Nanobody Recognition of an Enterobacterial Fimbrial Protein

The binder covered a patch of neighbouring strands and their flanking loops on a fimbrial protein from Enterobacteriaceae. This surface was largely polar, with a few charged and hydrophobic side chains among its serines, threonines and asparagines.

Target sequence: MRITVFLLTFLSFLSDLWAVDIPINITGTIIIPPCQINNSNPVDVDFGNIRVSELDTKEHIKVVSFPVYCPYHQGEAYVKMTGQSMTGKDNVLATNIDGLGIELYQGGEGTGNHLILGSGSSGYGYEVINALSEKNVERTTFTFTAKIYKAEGVTINSGEFSASALINIVYL

Starting nanobody: DVQLVESGGGLVQPGGSLRLSCAASESISNINLIAWYRQGPGEQRELVAVITNDGITNYADSVKGRFTISRDNAKNMVYLLMSNLRPEDTAVYYCNRDANSPWGQGTQVTVSS

Modelled complex:
């Protein structure tokens, strides 16, 4: 009887060697790389000198295009342009001069599609309508139109004006 | 409305060179970007090269180091100098200025022995 109990106890130790499971944890992050904008250079828009008398009598427009490189380019294109907006205007950048702003449109002159400022409900801005020369390609150009905006009933102070925004383009 | 007209295409042997021209109907000083595209047989149109007034250039990986885009605002011309041409460069080449401009007729480049 003692030899049989010893053999059963020894077999129990062998079972413990095979019952140990070692966890393997495999993790990673799947990212969607945003488009590279203008070779990572700033996009500068210079309206030059504008006469105060011409703010109401002429349109002051710049069509701005730059290259974009989109390593991921499947799905819908979104443009997020963030900056200080003029109150009550979803596509007008505020300048440092009260009542003077920059009205923004997607695409070339006269297309009429607003370039809406902000993150939108998605957090990635708003759908690109016509601002890309081609959609769903690795390399293309992005175009927007900037127009000087003067608030109604405001006297515009002379001086240098500026506005700034951040732009990001991504496919989702 | 500015018209862009492509020219300078032709038949060349592999390893040869061509210079394409993009002639504008109006001053290009106010056009901040002009680009060359190409479309091969049965292929989607692809961006080849970009030049801005600020001197920013961008090239497709397939042409980098072989093609050079340049801009002459005084002559209202944009050029694409193509060197060391390969059969896969065979396409209709187009120049365009922005997302909403109409496409021209293009100029045919054929690289064949």

All structures and outcomes described here were computed, and none was measured. Residues are numbered sequentially along each chain, without an antibody numbering scheme. Each candidate was made from, and compared with, the best design so far, called the parent. Changes always refer to the binder.

1. Asn100Ser altered a CDR3 residue that hydrogen-bonded to the backbone of target Gly108 and Asn130 and lay against Thr111. The change was predicted to be strongly unfavorable for binding. The candidate had no reliable pose, so its contacts could not be read. Serine may have been too short to bridge the two target loops.

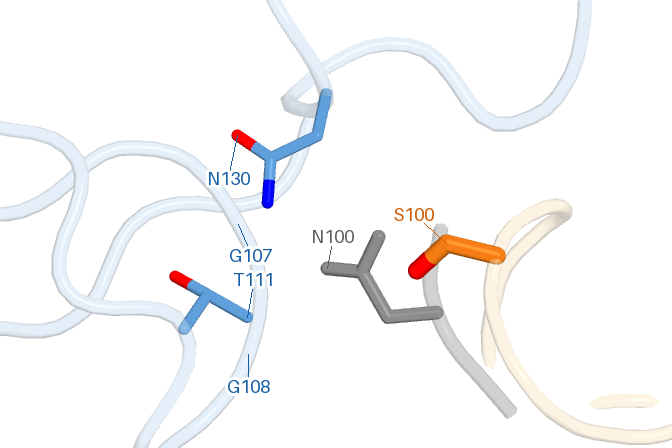
Asn100Ser is overlaid on the parent's pose near Gly108, Thr111 and Asn130, with the old side chain gray, the new one orange and target residues blue. These views use one predicted model apiece and draw its polar contacts as dashes; some don't hold up in repeat predictions, and the text doesn't count them.

2. Asn58Thr replaced a CDR2 amide that hydrogen-bonded to target Asn39 and Arg139 and rested on Pro67. With it in place, the binder was predicted to underperform the parent badly. No dependable complex emerged. Threonine branches close to the backbone, which may have fitted poorly beside Pro67.

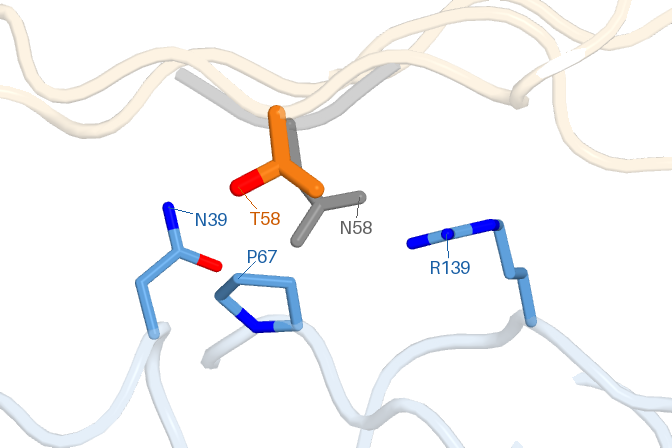
Asn58Thr is overlaid on the parent's pose beside target Asn39, Pro67 and Arg139.

3. Ile56Leu exchanged a CDR2 residue touching target Asn41 for its isomer. The computed effect on binding was markedly unfavorable, and the binder's placement became uncertain. Since size and hydrophobicity hardly differed, the shape of isoleucine probably mattered.

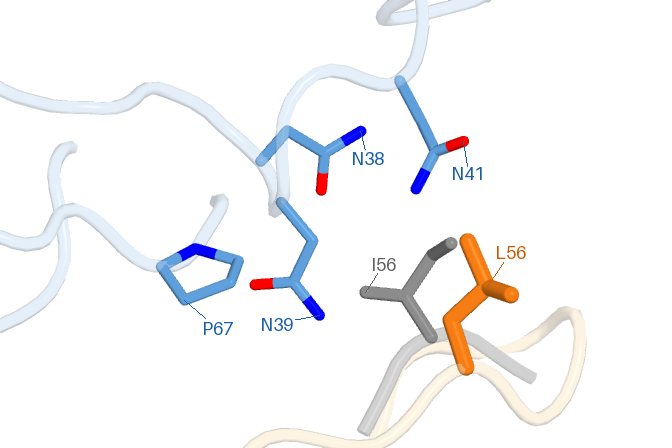
Ile56Leu is overlaid on the parent's pose near target Asn38, Asn39, Asn41 and Pro67.

4. Thr57Ile changed a CDR2 residue whose backbone hydrogen-bonded to target Asn39. Against the parent, it likely won on predicted binding, and it became the new parent. Ile57 only grazed Asn39, and binder Asn58 lost its hydrogen bond to target Arg139. These contacts did not explain the gain.

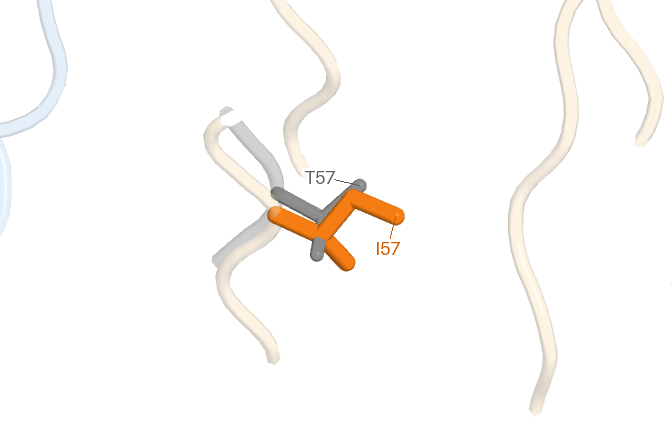
Thr57Ile is shown with no target residue close enough to be drawn.

5. Ala99Gly + Asn100Thr changed adjacent CDR3 residues. Ala99 touched target Ala131 and made a backbone hydrogen bond to Thr143, while Asn100 held its backbone partners and lay against Gly107, Gly108 and Thr111. The modelled interface was much worse than the parent's, with no trustworthy pose. Glycine may have loosened the loop, or threonine may have missed the amide's bonds; the two effects could not be separated.

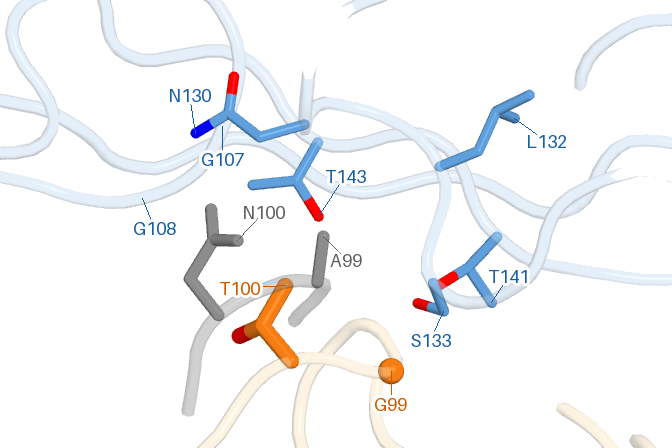
Ala99Gly + Asn100Thr is overlaid on the parent's pose among target residues including Gly108, Asn130, Leu132 and Thr143.

6. Leu33Ala + Ala99Leu shortened a CDR1 side chain seated on target Ser65, Phe66 and Thr141, and enlarged the CDR3 residue beside Ala131 and Thr143. The candidate was expected to bind far more weakly than the parent, and it could not be placed with confidence. A gap at one site or crowding at the other could have been responsible.

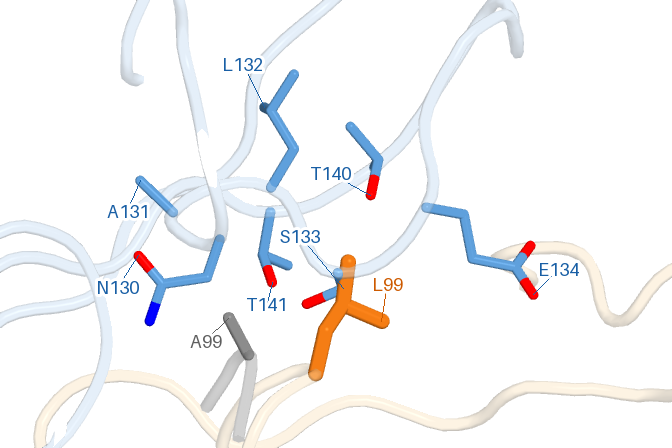
Ala99Leu is overlaid on the parent's pose near target Ala131, Leu132, Ser133 and Thr141.

7. Ile56Tyr + Tyr59Gln changed two CDR2 residues, the first in contact with target Asn39 and Asn41, the second just brushing Arg139. The pair was predicted to be very unfavorable for binding and left the pose unresolved. A sensitivity to shape at position 56 would fit this result and candidate 3, although Gln59 may also have contributed.

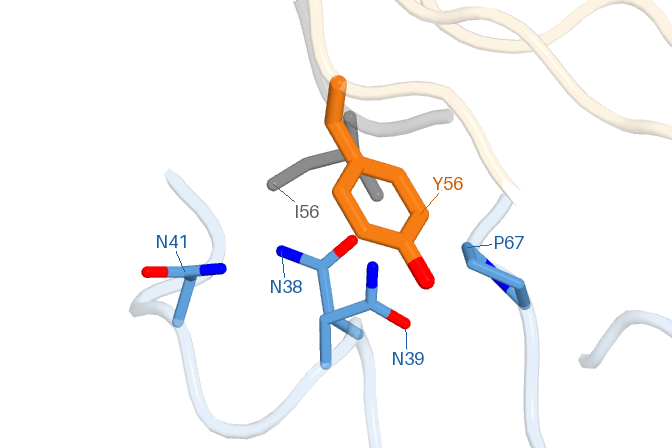
Ile56Tyr is overlaid on the parent's pose near target Asn38, Asn39, Asn41 and Pro67.

8. Asn100Arg put a long, charged side chain where asparagine bonded to the backbone of target Gly108 and Asn130. So changed, the modelled binder appeared to fall far short of the parent, and no credible arrangement was found. Together with the serine result, this suggested a site matched to the length and bonding geometry of a compact amide.

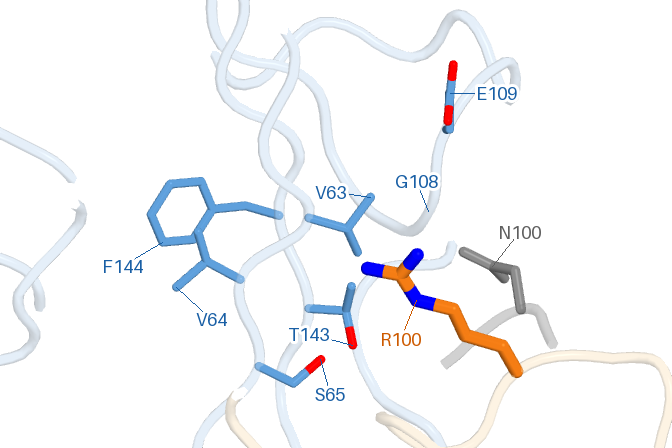
Asn100Arg is overlaid on the parent's pose among target residues including Val63, Ser65, Gly108, Glu109 and Thr143.

9. Leu33Phe introduced an aromatic ring where leucine met target Ser65, Phe66 and Thr141. Its predicted effect on binding was severely unfavorable, and the resulting pose was too uncertain to interpret. The rigid ring may have been too broad for the space against these strands.

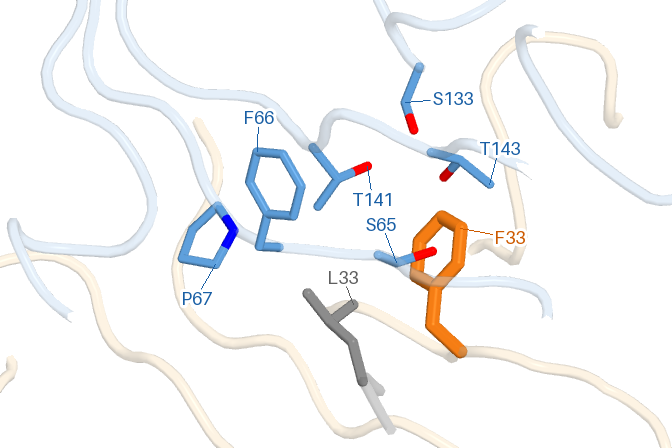
Leu33Phe is shown near target Ser65, Phe66, Pro67 and Thr141.

10. Leu33Ala, this time alone, trimmed the same side chain lying on target Ser65, Phe66 and Thr141. It likely lost to the parent by a wide margin in predicted binding, again without a settled pose. Position 33 therefore seemed to need enough bulk to reach the strands, but less than a ring. This change alone could account for candidate 6, leaving Leu99 unjudged.

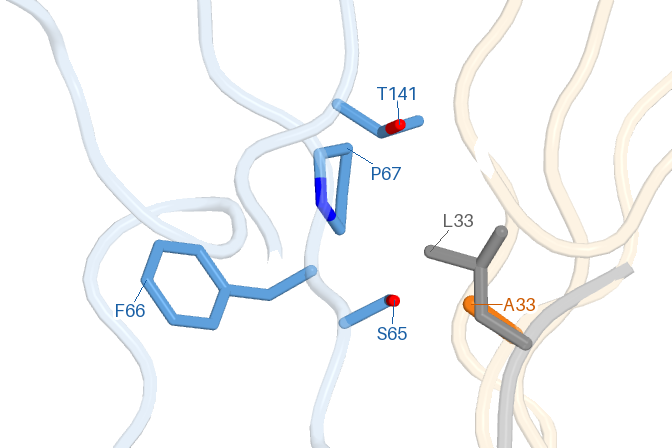
Leu33Ala is overlaid on the parent's pose beside target Ser65, Phe66, Pro67 and Thr141.

11. Asn32Ser + Ile57Leu changed a CDR1 residue that touched target Ser65 and hydrogen-bonded to its backbone, along with the CDR2 residue grazing Asn39. The computed interface was better than the parent's, and both changes were carried forward. Ser32 kept the bond to Ser65 and also contacted Val64, while Leu57 regained the backbone bond to Asn39. Binder Asn58 and the backbone of Tyr59 both gained hydrogen bonds to target Arg139. Closer seating of both loops plausibly explained the gain, but neither change could be credited alone.

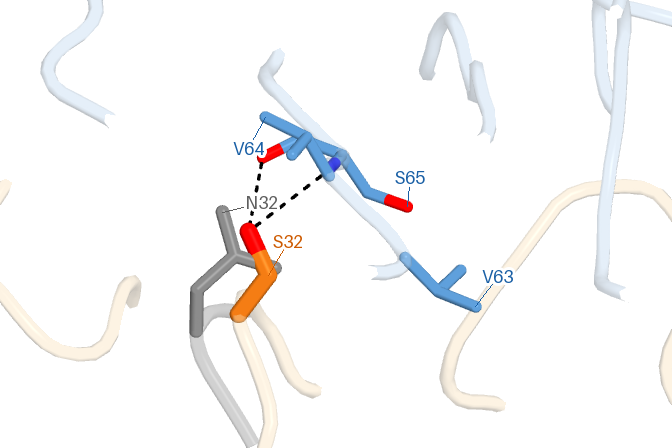
Asn32Ser is shown beside target Val63, Val64 and Ser65.

12. Thr52Ala removed the hydroxyl and methyl of a CDR2 residue only lightly in contact with target Asn38 and Pro67. The candidate was predicted to bind much more weakly than the parent and had no reliable placement. Such faint contacts did not account for the loss; threonine may have supported the loop's own shape.

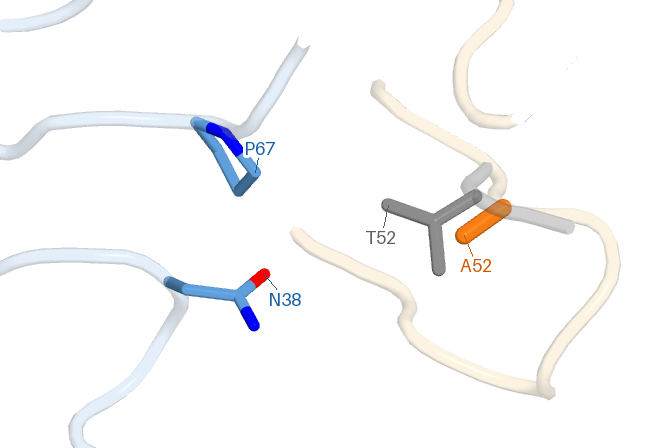
Thr52Ala is overlaid on the parent's pose near target Asn38 and Pro67.

13. Val50Arg + Ile56Leu changed the CDR2 residues lying on target Pro67 and on Asn39 and Asn41, respectively. The combination was computed to be highly unfavorable for binding, and no convincing complex formed. Arginine would be an awkward replacement in a small hydrophobic contact, but Ile56Leu had already fared badly alone in an earlier parent, so Arg50 could not be singled out.

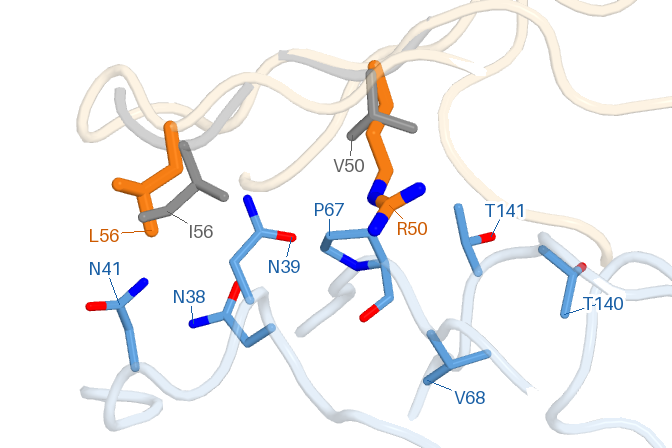
Val50Arg + Ile56Leu is overlaid on the parent's pose among target residues including Asn39, Asn41, Pro67 and Thr141.

14. Ile56Pro + Asn58Ser replaced the isoleucine against target Asn39 and Asn41 and the amide that bonded to Asn39 and Arg139 above Pro67. With both in place, the binder was predicted to underperform the parent. Pro56 made no lasting contact, and Ser58 only skimmed Asn39 and Pro67. Binder Ser32 lost its packing on target Val64 and Ser65, and Tyr59 its backbone bond to Arg139. New packing of binder Arg45 on target Glu134, and of Leu57 on Pro67, evidently did not compensate for what looked like a shifted pose.

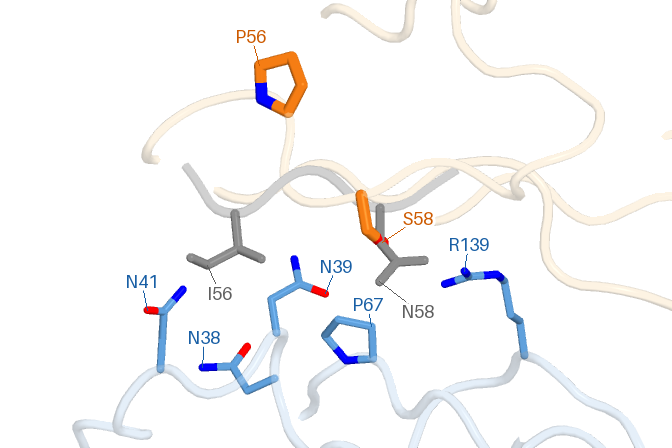
Ile56Pro + Asn58Ser is shown near target Asn38, Asn39, Asn41, Pro67 and Arg139.

15. Leu33Pro + Ala99Ser changed the leucine on target Ser65 and Thr141 and the alanine that touched Ala131 and Leu132 and bonded through its backbone to Thr143. The expected effect on binding was heavily unfavorable, with the binder's position left in doubt. Losing leucine fitted the earlier results at position 33, so the part played by Ser99 remained unknown.

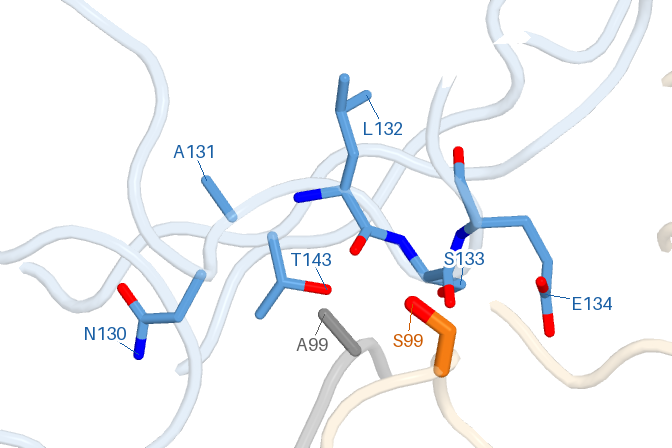
Ala99Ser is overlaid on the parent's pose near target Ala131, Leu132, Ser133 and Thr143.

16. Asn58Ser, now alone, shortened the residue that bonded to target Asn39 and Arg139 and rested on Pro67. It likely tied with the parent on predicted binding, and the parent was retained. Ser58 stayed on Pro67, but the hydrogen bonds at this position disappeared, as did that from binder Tyr59 to Arg139. These bonds thus seemed dispensable, which pointed to Pro56 as the likelier cause of the loss in candidate 14.

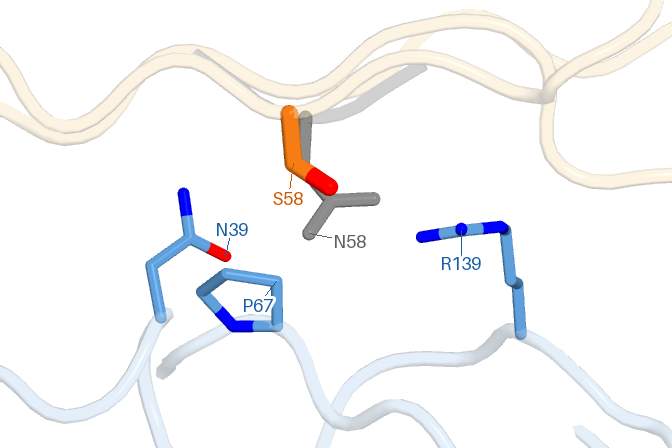
Asn58Ser is shown beside target Asn39, Pro67 and Arg139.

17. Asn58Phe placed a ring at the same site amid target Asn39, Pro67 and Arg139. The predicted interface was far worse than the parent's. Phe58 packed against target Pro67, Val68, Tyr69 and Arg139, and binder Ala99 gained contact with Ser133, but the hydrogen bonds from positions 58 and 59 were lost. Serine had given those up without evident cost, so the ring's bulk or nonpolar character was the likelier problem.

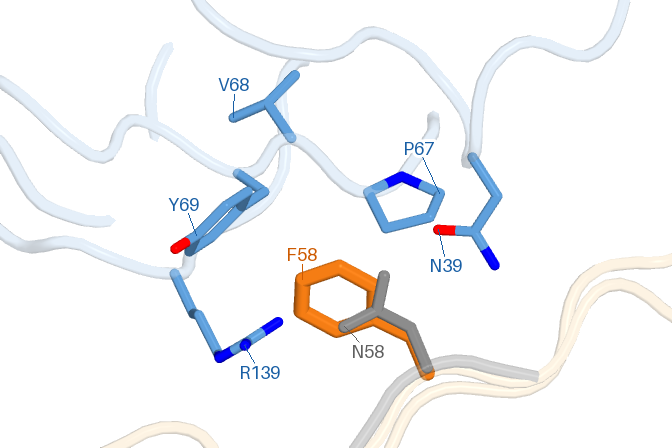
Asn58Phe is shown against target Asn39, Pro67, Val68, Tyr69 and Arg139.

The best design overall was candidate 11, which differed from the start by Asn32Ser + Thr57Leu. It was predicted to bind far better than the starting nanobody, with a confidently modelled interface.

Final nanobody: DVQLVESGGGLVQPGGSLRLSCAASESISNISLIAWYRQGPGEQRELVAVITNDGILNYADSVKGRFTISRDNAKNMVYLLMSNLRPEDTAVYYCNRDANSPWGQGTQVTVSS

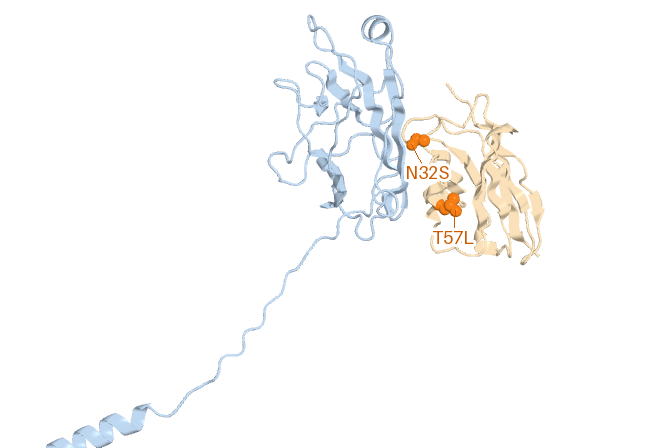
The final complex is shown with the target pale blue, the binder pale orange and the side chains that differ from the start as orange spheres.

Against this target, the predictions favored modest side chains of closely matched shape. The clearest needs were binder Leu33 on target Ser65 and Thr141, Asn100 bonding to the backbone of Gly108 and Asn130, and Ile56 against Asn39 and Asn41. Every candidate that replaced one of these fared worse, and Thr52 also appeared worth keeping despite its faint contacts. Position 58 accepted a small, polar side chain without a branch next to the backbone, either asparagine or serine, over target Pro67. The gains came with a larger aliphatic residue at position 57 and, jointly with Leu57, serine at position 32.

Binder Val50 on target Pro67 and Ala99 beside Ala131, Leu132 and Thr143 also carried the interface, but were never changed alone. The framework added untested contacts, including a hydrogen bond from Tyr37 to target Thr141 and salt bridges from Arg45 to Glu134 and from Asp61 to Arg139. The predictions argued against aromatic rings at positions 33 and 58, threonine at 58, shortening at 33, 52 or 100, and arginine at 100. They also warned against assuming that a near-identical substitute, such as leucine at 56, would be harmless.